# Designing a minibinder for riboflavin synthase

The target is riboflavin synthase from a Schekmanbacteria bacterium.

Target sequence: MPLFTGIIESVCKVKDFRRVGENAEITISYKPADKGFEIGESIAVDGVCLTVKSFSHEGFSADISPETLSLTTLSEKRTGSWVNIERALAFGGRIGGHFVSGHIDGKGFIKFYDLTANGGIIKIETDKKLLNEMVKKGSVAVDGISLTIAELDENSFSVAVIPHTFENTILQYKGIGEAVNIETDMLGKYVRRAIAEYKLSDKRDTISFELLKNAGFTD

Starting binder: MVETEDGLRVVVEIEDPDAELDVEVEVEDGEIEIEGSGGGKFRLVLPIERDYFLRSMDLEDNRLVIEGIPLDSPIIKRFARPITRNRRSFPPR

This is the structural model for those sequences.
């Protein structure tokens, strides 16, 4: 199972995008710095885990399923579009962000920027289902970028972005109203599952709730 | 429309704020163009002295409020790129 860290390695251009039946094929211009591509390698494209179908020293191609097209921003890509690229974590590699699966949970839309000289806050509107899997100061992947959640509202969340991240990802090209891919933190999903199974048992006393609260698993 | 050293603020009063409104804002070449469609068509072209990065576009009751930060501001000149077109849709209420 491939893993990503949400640390973008390169911002690349889409060389070609075409529909093939219900599928699509995306070709991306990317020159790897050291190790060349391998067929079957996993690469996150805007946080979407794709499998290398073919490659050259100038880039790679991958197929995109109809499900992935409908759920993610990849259906909006054209020749010349920018994408975030991260190759799957190698054994023994460092984890600079958090565990990112490359399986997008849904989309969000950029609502607001609060920028300062030292970075900024981006507010993103999304479904309540995704918001329920987030916690303040937790992690979320936005277009494959590992970011820290600053605030949560009824219909939105805010992420903190430092200048380096803004400069080295496609966030520098995104304006108000543009869609982004969202993957909620895998650890948050497991914690919510465990809490749900606990609540279904006959053991919902106050002491048990206090233990979960003290461990930071509930609001 | 107000331009200050800190930013741009444009307020457009909307004739039918309960209807669906699609807004497109284009900032380039010394102008800001604001175009609305859906519940009422309008088009405004206003001169600007600086280029801006749009930080928000919100509909507050019958007021469409658009705010921008100057691209040459110390706040954003390091990492912001010109984004000439921004769109937002406001559903009927």
């Amino acid at each position: 199972m491939p893993l990503f860290t949400g640390i973008i390695e390169s911002v690349c251009k889409v060389k070609d995008f075409r529909r093939v039946g219900e599928n699509a094929e995306i070709t991306i211009s990317y020159k790897p710095a050291d190790k060349g591509f391998e067929i079957g390698e996993s690469i996150a494209v805007d946080g979407v885990c794709l499998t290398v179908k073919s490659f050259s020293h100038e880039g790679f191609s991958a197929d995109i399923s109809p499900e992935t097209l409908s759920l993610t921003t990849l259906s909006e890509k054209r020749t010349g579009s920018w994408v975030n690229i991260e190759r799957a974590l190698a054994f023994g590699g460092r984890i600079g962000g958090h565990f990112v699966s490359g399986h997008i949970d849904g989309k969000g839309f950029i609502k607001f920027y609060d920028l300062t000289a030292n970075g900024g806050i981006i507010k993103i509107e999304t479904d309540k289902k995704l918001l329920n899997e987030m916690v303040k100061k937790g992690s979320v992947a936005v277009d494959g970028i590992s970011l820290t959640i600053a605030e949560l509202d009824e219909n939105s969340f805010s992420v903190a972005v430092i200048p380096h991240t803004f400069e080295n990802t496609i966030l520098q090209y995104k304006g108000i109203g543009e869609a982004v891919n969202i993957e909620t933190d895998m650890l948050g999903k497991y914690v919510r599952r465990a809490i749900a199974e606990y609540k279904l048992s006959d053991k919902r006393d106050t002491i048990s709730f206090e233990l979960l609260k003290n461990a930071g698993f509930t609001d | 429309m107000v331009e200050t050293e800190d930013g741009l603020r444009v307020v457009v009063e909307i004739e039918d704020p309960d209807a669906e409104l699609d807004v497109e804002v284009e900032v380039e070449d010394g102008e800001i163009e604001i175009e609305g469609s859906g519940g009422g068509k309008f088009r405004l072209v206003l001169p600007i002295e600086r280029d801006y990065f749009l930080r928000s576009m919100d509909l507050e009751d019958n007021r469409l409020v658009i705010e921008g930060i100057p691209l040459d501001s110390p706040i954003i000149k390091r990492f912001a790129r010109p984004i000439t077109r921004n769109r937002r849709s406001f559903p009927p209420r």

All structures and effects on binding here are computed, and none has been tested by experiment.

## The binder's strands and their surroundings

What do Ser56Leu, Phe79Glu, Arg87Val and Arg88Gln together do to the starting design's binding?

Prediction: Decline, a steep one. The mutant cannot be placed reliably on the target. Originally, Phe79 in the binder's helix nestles against target Leu115, Pro163, Phe166 and Glu167, a largely hydrophobic patch where a negative charge probably fits poorly. Binder Ser56 touches target Phe112, Arg88 pairs with target Glu125, and Arg87 only grazes the surface. No single edit can be blamed, and the starting design remains the incumbent.

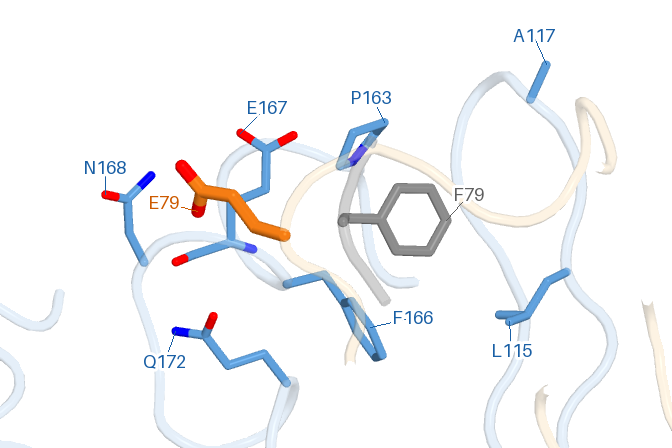
Phe79Glu, overlaid on the earlier pose near target Leu115, Pro163, Phe166 and Glu167, with the old side chain gray, the new one orange and target residues blue. Throughout, dashed lines are the polar contacts of just the one model drawn; a bond that most other predictions lack is treated as absent in the text.

Assume Phe53Arg is introduced in the binder's sixth strand. Is binding expected to drop?

Prediction: No, it rises sharply. Phenylalanine rests against target Tyr113 and Leu115. Arginine still leans on Tyr113, but also hydrogen-bonds to it and to the target backbone at Gln172 and Lys174. The site seems to suit a long side chain tipped with hydrogen-bond donors. This mutant becomes the incumbent.

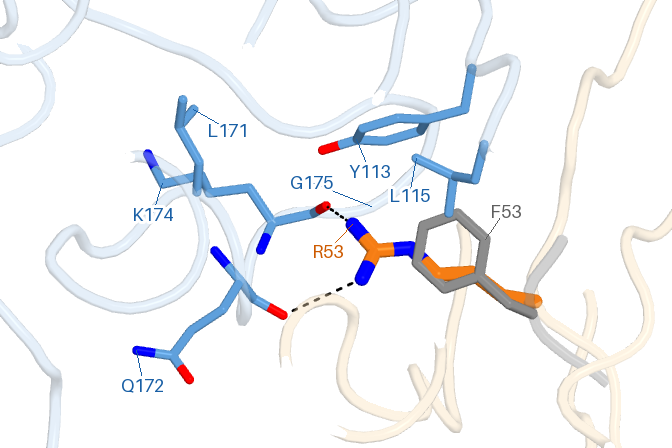
Phe53Arg beside target Tyr113, Leu115, Gln172 and Lys174.

What does Ser56Ala, on the same strand, do to binding?

Prediction: It impairs binding severely. Serine only brushes target Lys111, Phe112 and Ile176, whereas alanine settles against Phe112. Some packing shifts elsewhere, and binder Leu54 leaves target Ile176, but the contacts do not explain so large a loss. Serine stays.

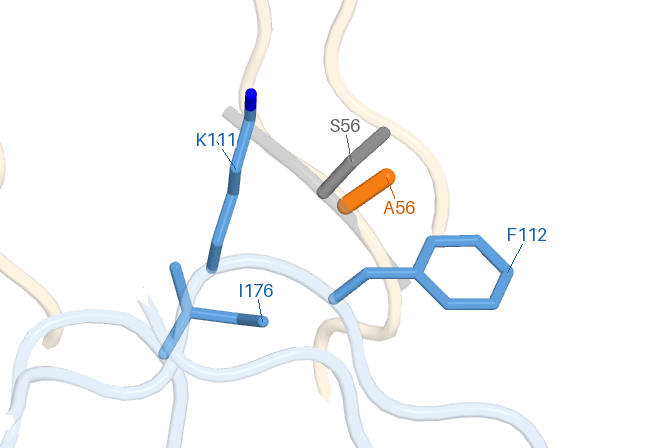
Ser56Ala near target Lys111, Phe112 and Ile176.

## The arginines facing target Glu167 and Asp114

How does Arg78Ala, in the binder's helix, alter the interaction?

Prediction: The interaction is diminished. Both side chains make only glancing contact with target Glu167, although this arginine forms a salt bridge with it in the starting design. Losing a positive charge near the glutamate may be the cost. Binder Arg81 also loses its backbone hydrogen bond to target Gln172. The incumbent stands.

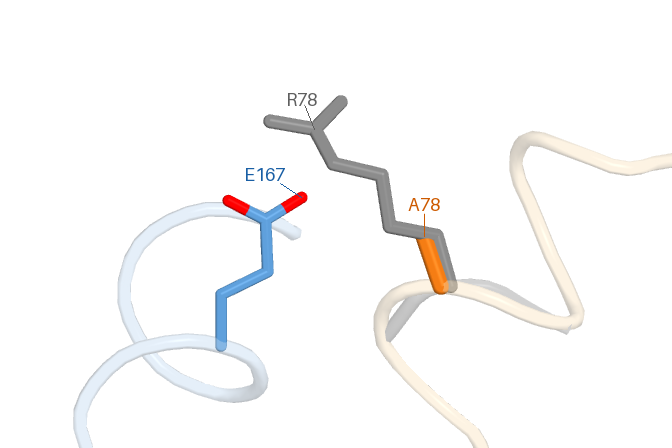
Arg78Ala opposite target Glu167.

Would Arg55Gln, in the sixth strand, count as affinity maturation?

Prediction: No, it erodes affinity greatly. Arg55 lies against target Phe112, makes a backbone-to-backbone hydrogen bond with Tyr113 and forms a salt bridge with Asp114. Glutamine preserves only the backbone bond, and binder Arg53, Leu54 and Ile69 lose packing too. A neutral amide apparently cannot replace arginine's reach and charge, so the edit is dropped.

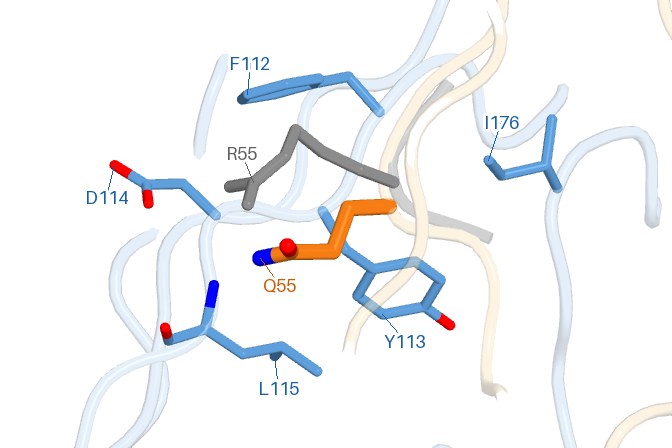
Arg55Gln alongside target Phe112, Tyr113 and Asp114.

Suppose we need a binder at least as good as the incumbent. Does Arg55Met clear that bar?

Prediction: No, it falls short. Methionine retains the backbone bond and lies against target Tyr113 and Leu115, which may be why it suffers less than glutamine. Both replacements give up the Phe112 contact and the Asp114 salt bridge, suggesting that these matter. Arg55 is kept.

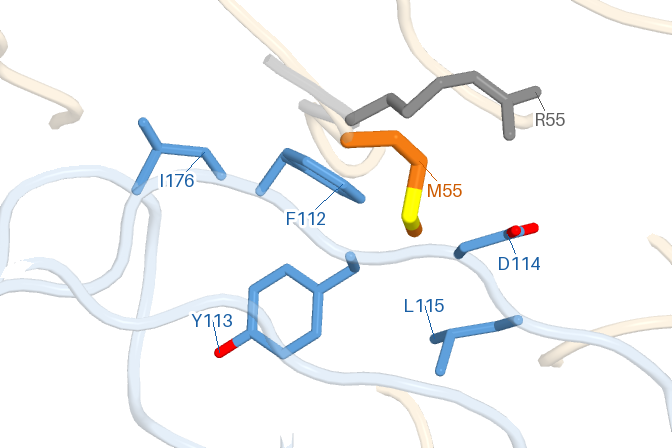
Arg55Met alongside target Phe112, Tyr113, Asp114 and Leu115.

## Around target Tyr113 and Ile176

What verdict sums up the effect of Arg53Gln, Phe79Trp, Arg87Lys and Arg88Glu together?

Prediction: Decline. Glutamine loses the hydrogen bonds of Arg53 and scarcely reaches target Tyr113. Tryptophan covers the same patch as Phe79 and adds target Leu115. In the binder's eighth strand, Lys87 remains peripheral, while Glu88 exchanges the salt bridge with target Glu125 for one with Lys111. The loss at position 53 is a plausible cause, though it is not isolated. None of these edits is kept.

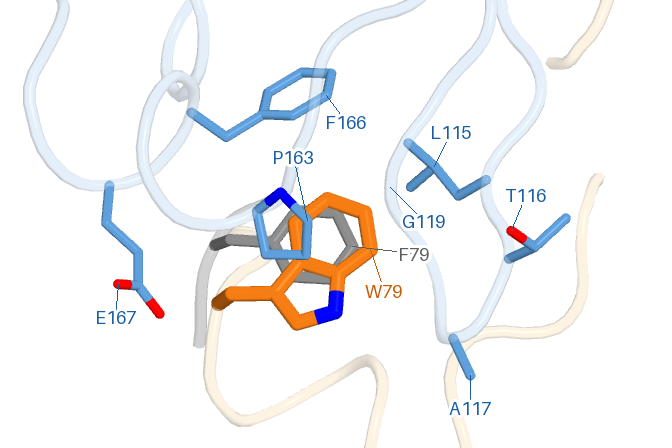
Phe79Trp against target Leu115, Gly119, Pro163, Phe166 and Glu167.

If Arg53Lys is introduced alone, should we expect binding to drop?

Prediction: Yes, it drops. Lysine keeps the charge, the contact with target Tyr113 and the same hydrogen-bond partners, so the contacts offer little explanation, although binder Leu54 slips off target Ile176. Perhaps arginine's broad, flat guanidinium group serves several acceptors better than a single amino group does. The incumbent is unchanged.

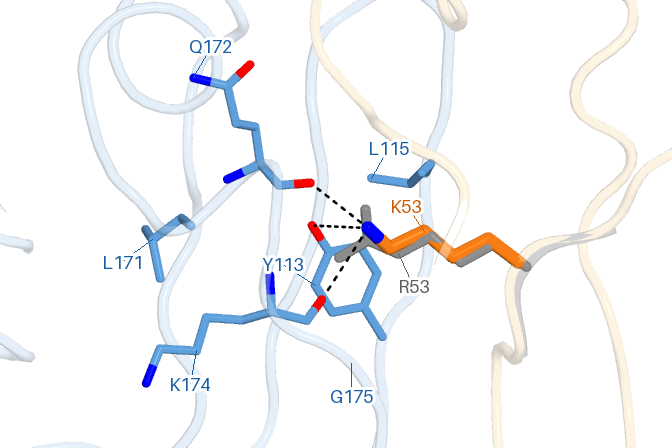
Arg53Lys beside target Tyr113, Gln172 and Lys174.

What does Met57Ile, farther along the sixth strand, do to binding?

Prediction: It leaves binding about the same. Either side chain rests on target Ile176, so the two hydrophobic shapes appear equally acceptable. Binder Asn86 and Arg87 gain hydrogen bonds to the Ile176 backbone, while Leu54 loses touch with that residue. With no clear advantage, methionine remains.

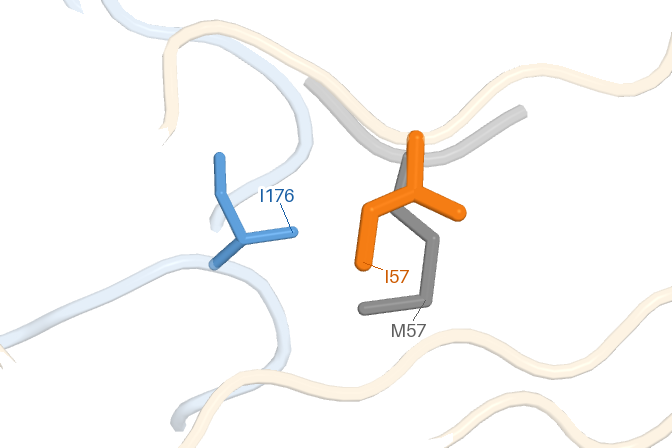
Met57Ile against target Ile176.

How do Arg53Met, Ile75Val, Phe79Leu and Ile83Trp together alter the interaction?

Prediction: The interaction is greatly diminished, and no dependable bound arrangement emerges. Methionine cannot donate the side-chain hydrogen bonds that Arg53 does. Two helix residues shrink, Ile75 by target Ala117 and Phe79 on the hydrophobic patch. Bulky tryptophan replaces a loop isoleucine that lies along target Tyr173, Lys174 and Gly175. The set is discarded, but this says little about any one member.

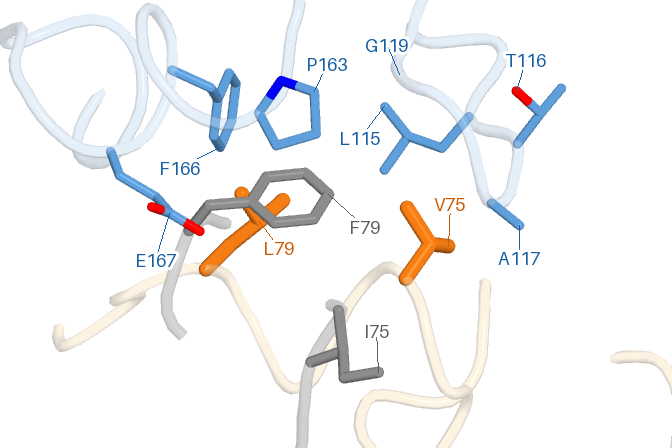
Phe79Leu and Ile75Val near target Leu115, Ala117, Pro163 and Phe166.

## The binder's helix and nearby positions

Is Arg78Tyr an affinity-maturing edit?

Prediction: No, it erodes affinity. Tyrosine touches target Glu167 and hydrogen-bonds to it, a closer contact than arginine makes in the incumbent, while binder Phe79 loses its own contact with that glutamate. As with alanine, the positive charge is gone, and a neutral hydrogen bond seems not to compensate. Arginine stays.

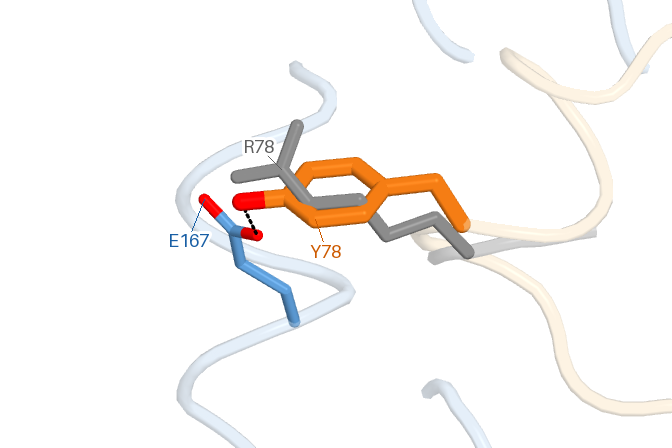
Arg78Tyr opposite target Glu167.

Does a mutant with Arg55Tyr, Ile69Met, Phe79Ala and Arg88Tyr at least match the incumbent?

Prediction: No, it falls far short, and its position on the target is uncertain. The tyrosines remove the charges that pair with target Asp114 and Glu125. Alanine probably leaves the patch around target Pro163 and Phe166 underfilled, and methionine reshapes a seventh-strand contact with target Tyr113 and Leu115. Their shares of the loss cannot be separated, and none is carried forward.

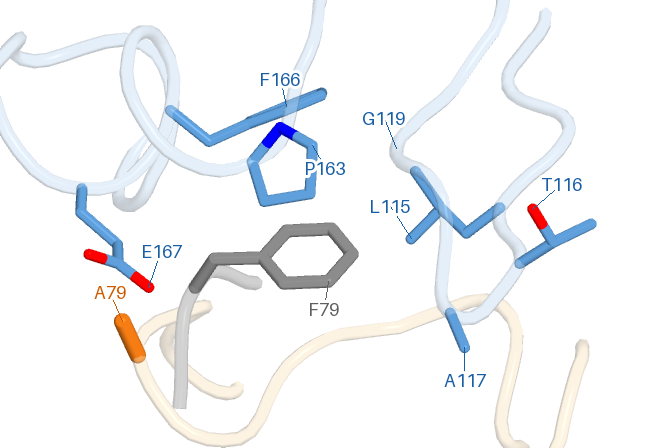
Phe79Ala, overlaid on the earlier pose near target Leu115, Pro163, Phe166 and Glu167.

What is the consequence of Arg78Met?

Prediction: Decline. Like arginine, methionine only skims target Glu167, and no other contact changes. Since small, aromatic and long flexible replacements all fare worse, the likeliest shared cause is lost electrostatic attraction, which can act without close contact. The incumbent stands.

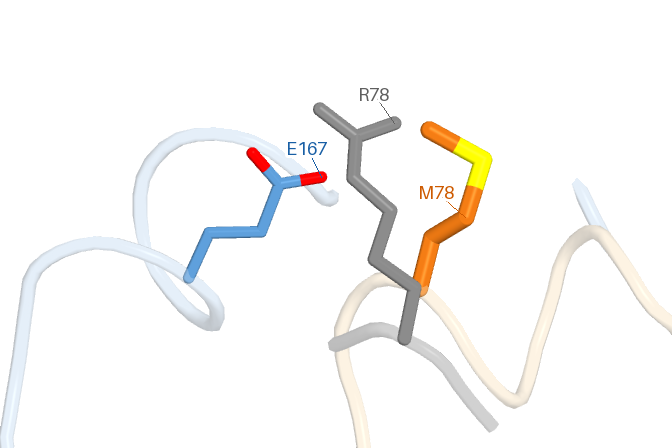
Arg78Met opposite target Glu167.

Now assume Phe79Leu is introduced by itself. Is binding expected to drop?

Prediction: No, it rises. Leucine keeps the contacts with target Pro163, Phe166 and Glu167 and trades Gly119 for Leu115. Binder Asn86 gains a hydrogen bond to the backbone of target Ile176, although Arg53 loses its bond to Gln172 and Ile69 and Ile83 lose some packing. The branched side chain may fit this patch better than a flat ring. The same edit was part of a much weaker combination, which shows how a group can conceal a useful member. This mutant becomes the incumbent.

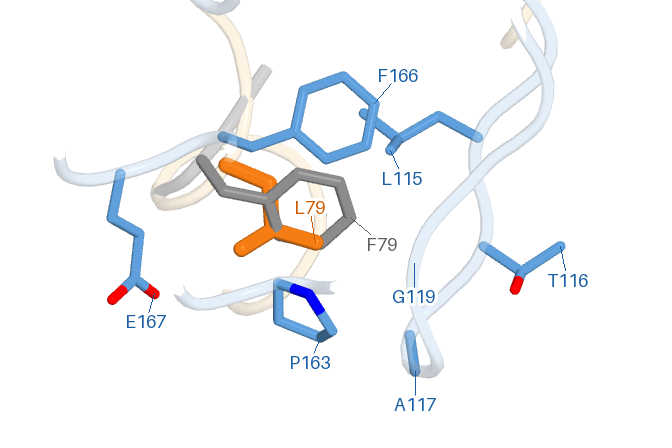
Phe79Leu against target Leu115, Pro163, Phe166 and Glu167.

What do Gly30Glu, Lys41Arg, Pro47Glu and Ile76Val together do to binding?

Prediction: They enhance it. Binder positions 30 and 41, in loops, and 47, in a strand, make no lasting contact with the target before or after. In the helix, Val76 keeps isoleucine's contact with target Leu115 but releases Thr116, which binder Ile75 picks up. Binder Ile69 and Ile83 regain target Leu115 and Lys174, respectively. The gain could come from this repacking or from effects on the binder's own fold, so no one edit earns the credit. All four are kept.

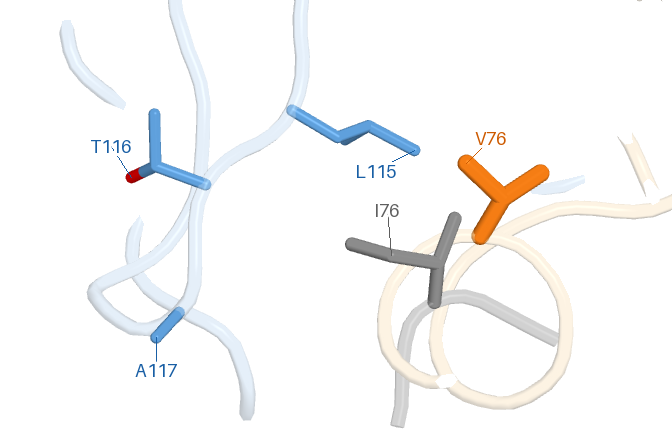
Ile76Val near target Leu115, Thr116 and Ala117.

## What the target wants from a binder

The last incumbent is the best design overall, carrying Gly30Glu, Lys41Arg, Pro47Glu, Phe53Arg, Ile76Val and Phe79Leu. It is predicted to bind far better than the starting design, and its interface is modeled with confidence.

Final binder: MVETEDGLRVVVEIEDPDAELDVEVEVEDEEIEIEGSGGGRFRLVLEIERDYRLRSMDLEDNRLVIEGIPLDSPIVKRLARPITRNRRSFPPR

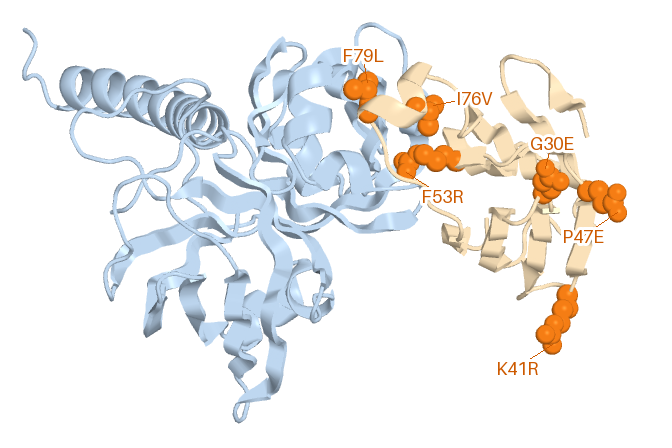
The final complex, with the target pale blue, the binder pale orange and the side chains that differ from the start as orange spheres.

The predictions favor arginine at three binder positions. Arg53 lies against target Tyr113 and hydrogen-bonds to the Lys174 backbone, and even lysine is an inferior substitute. Arg55 pairs with target Asp114 while its backbone bonds to Tyr113. Arg78 faces target Glu167, forming a salt bridge in the final model.

They also favor hydrophobic side chains of moderate size. Leucine is preferred to phenylalanine at binder position 79, against target Leu115, Pro163 and Phe166, with Ile69 and Val76 helping to cover Leu115. At binder position 57, methionine or isoleucine serves against target Ile176. Binder Arg81, Ile83, Asn86 and Arg88 complete the interface, though none was edited alone.

The predictions argue against neutral replacements at binder positions 55 and 78, and against alanine in place of Ser56. Glutamate or alanine at position 79 also looks risky, but that evidence comes only from mutants with several edits.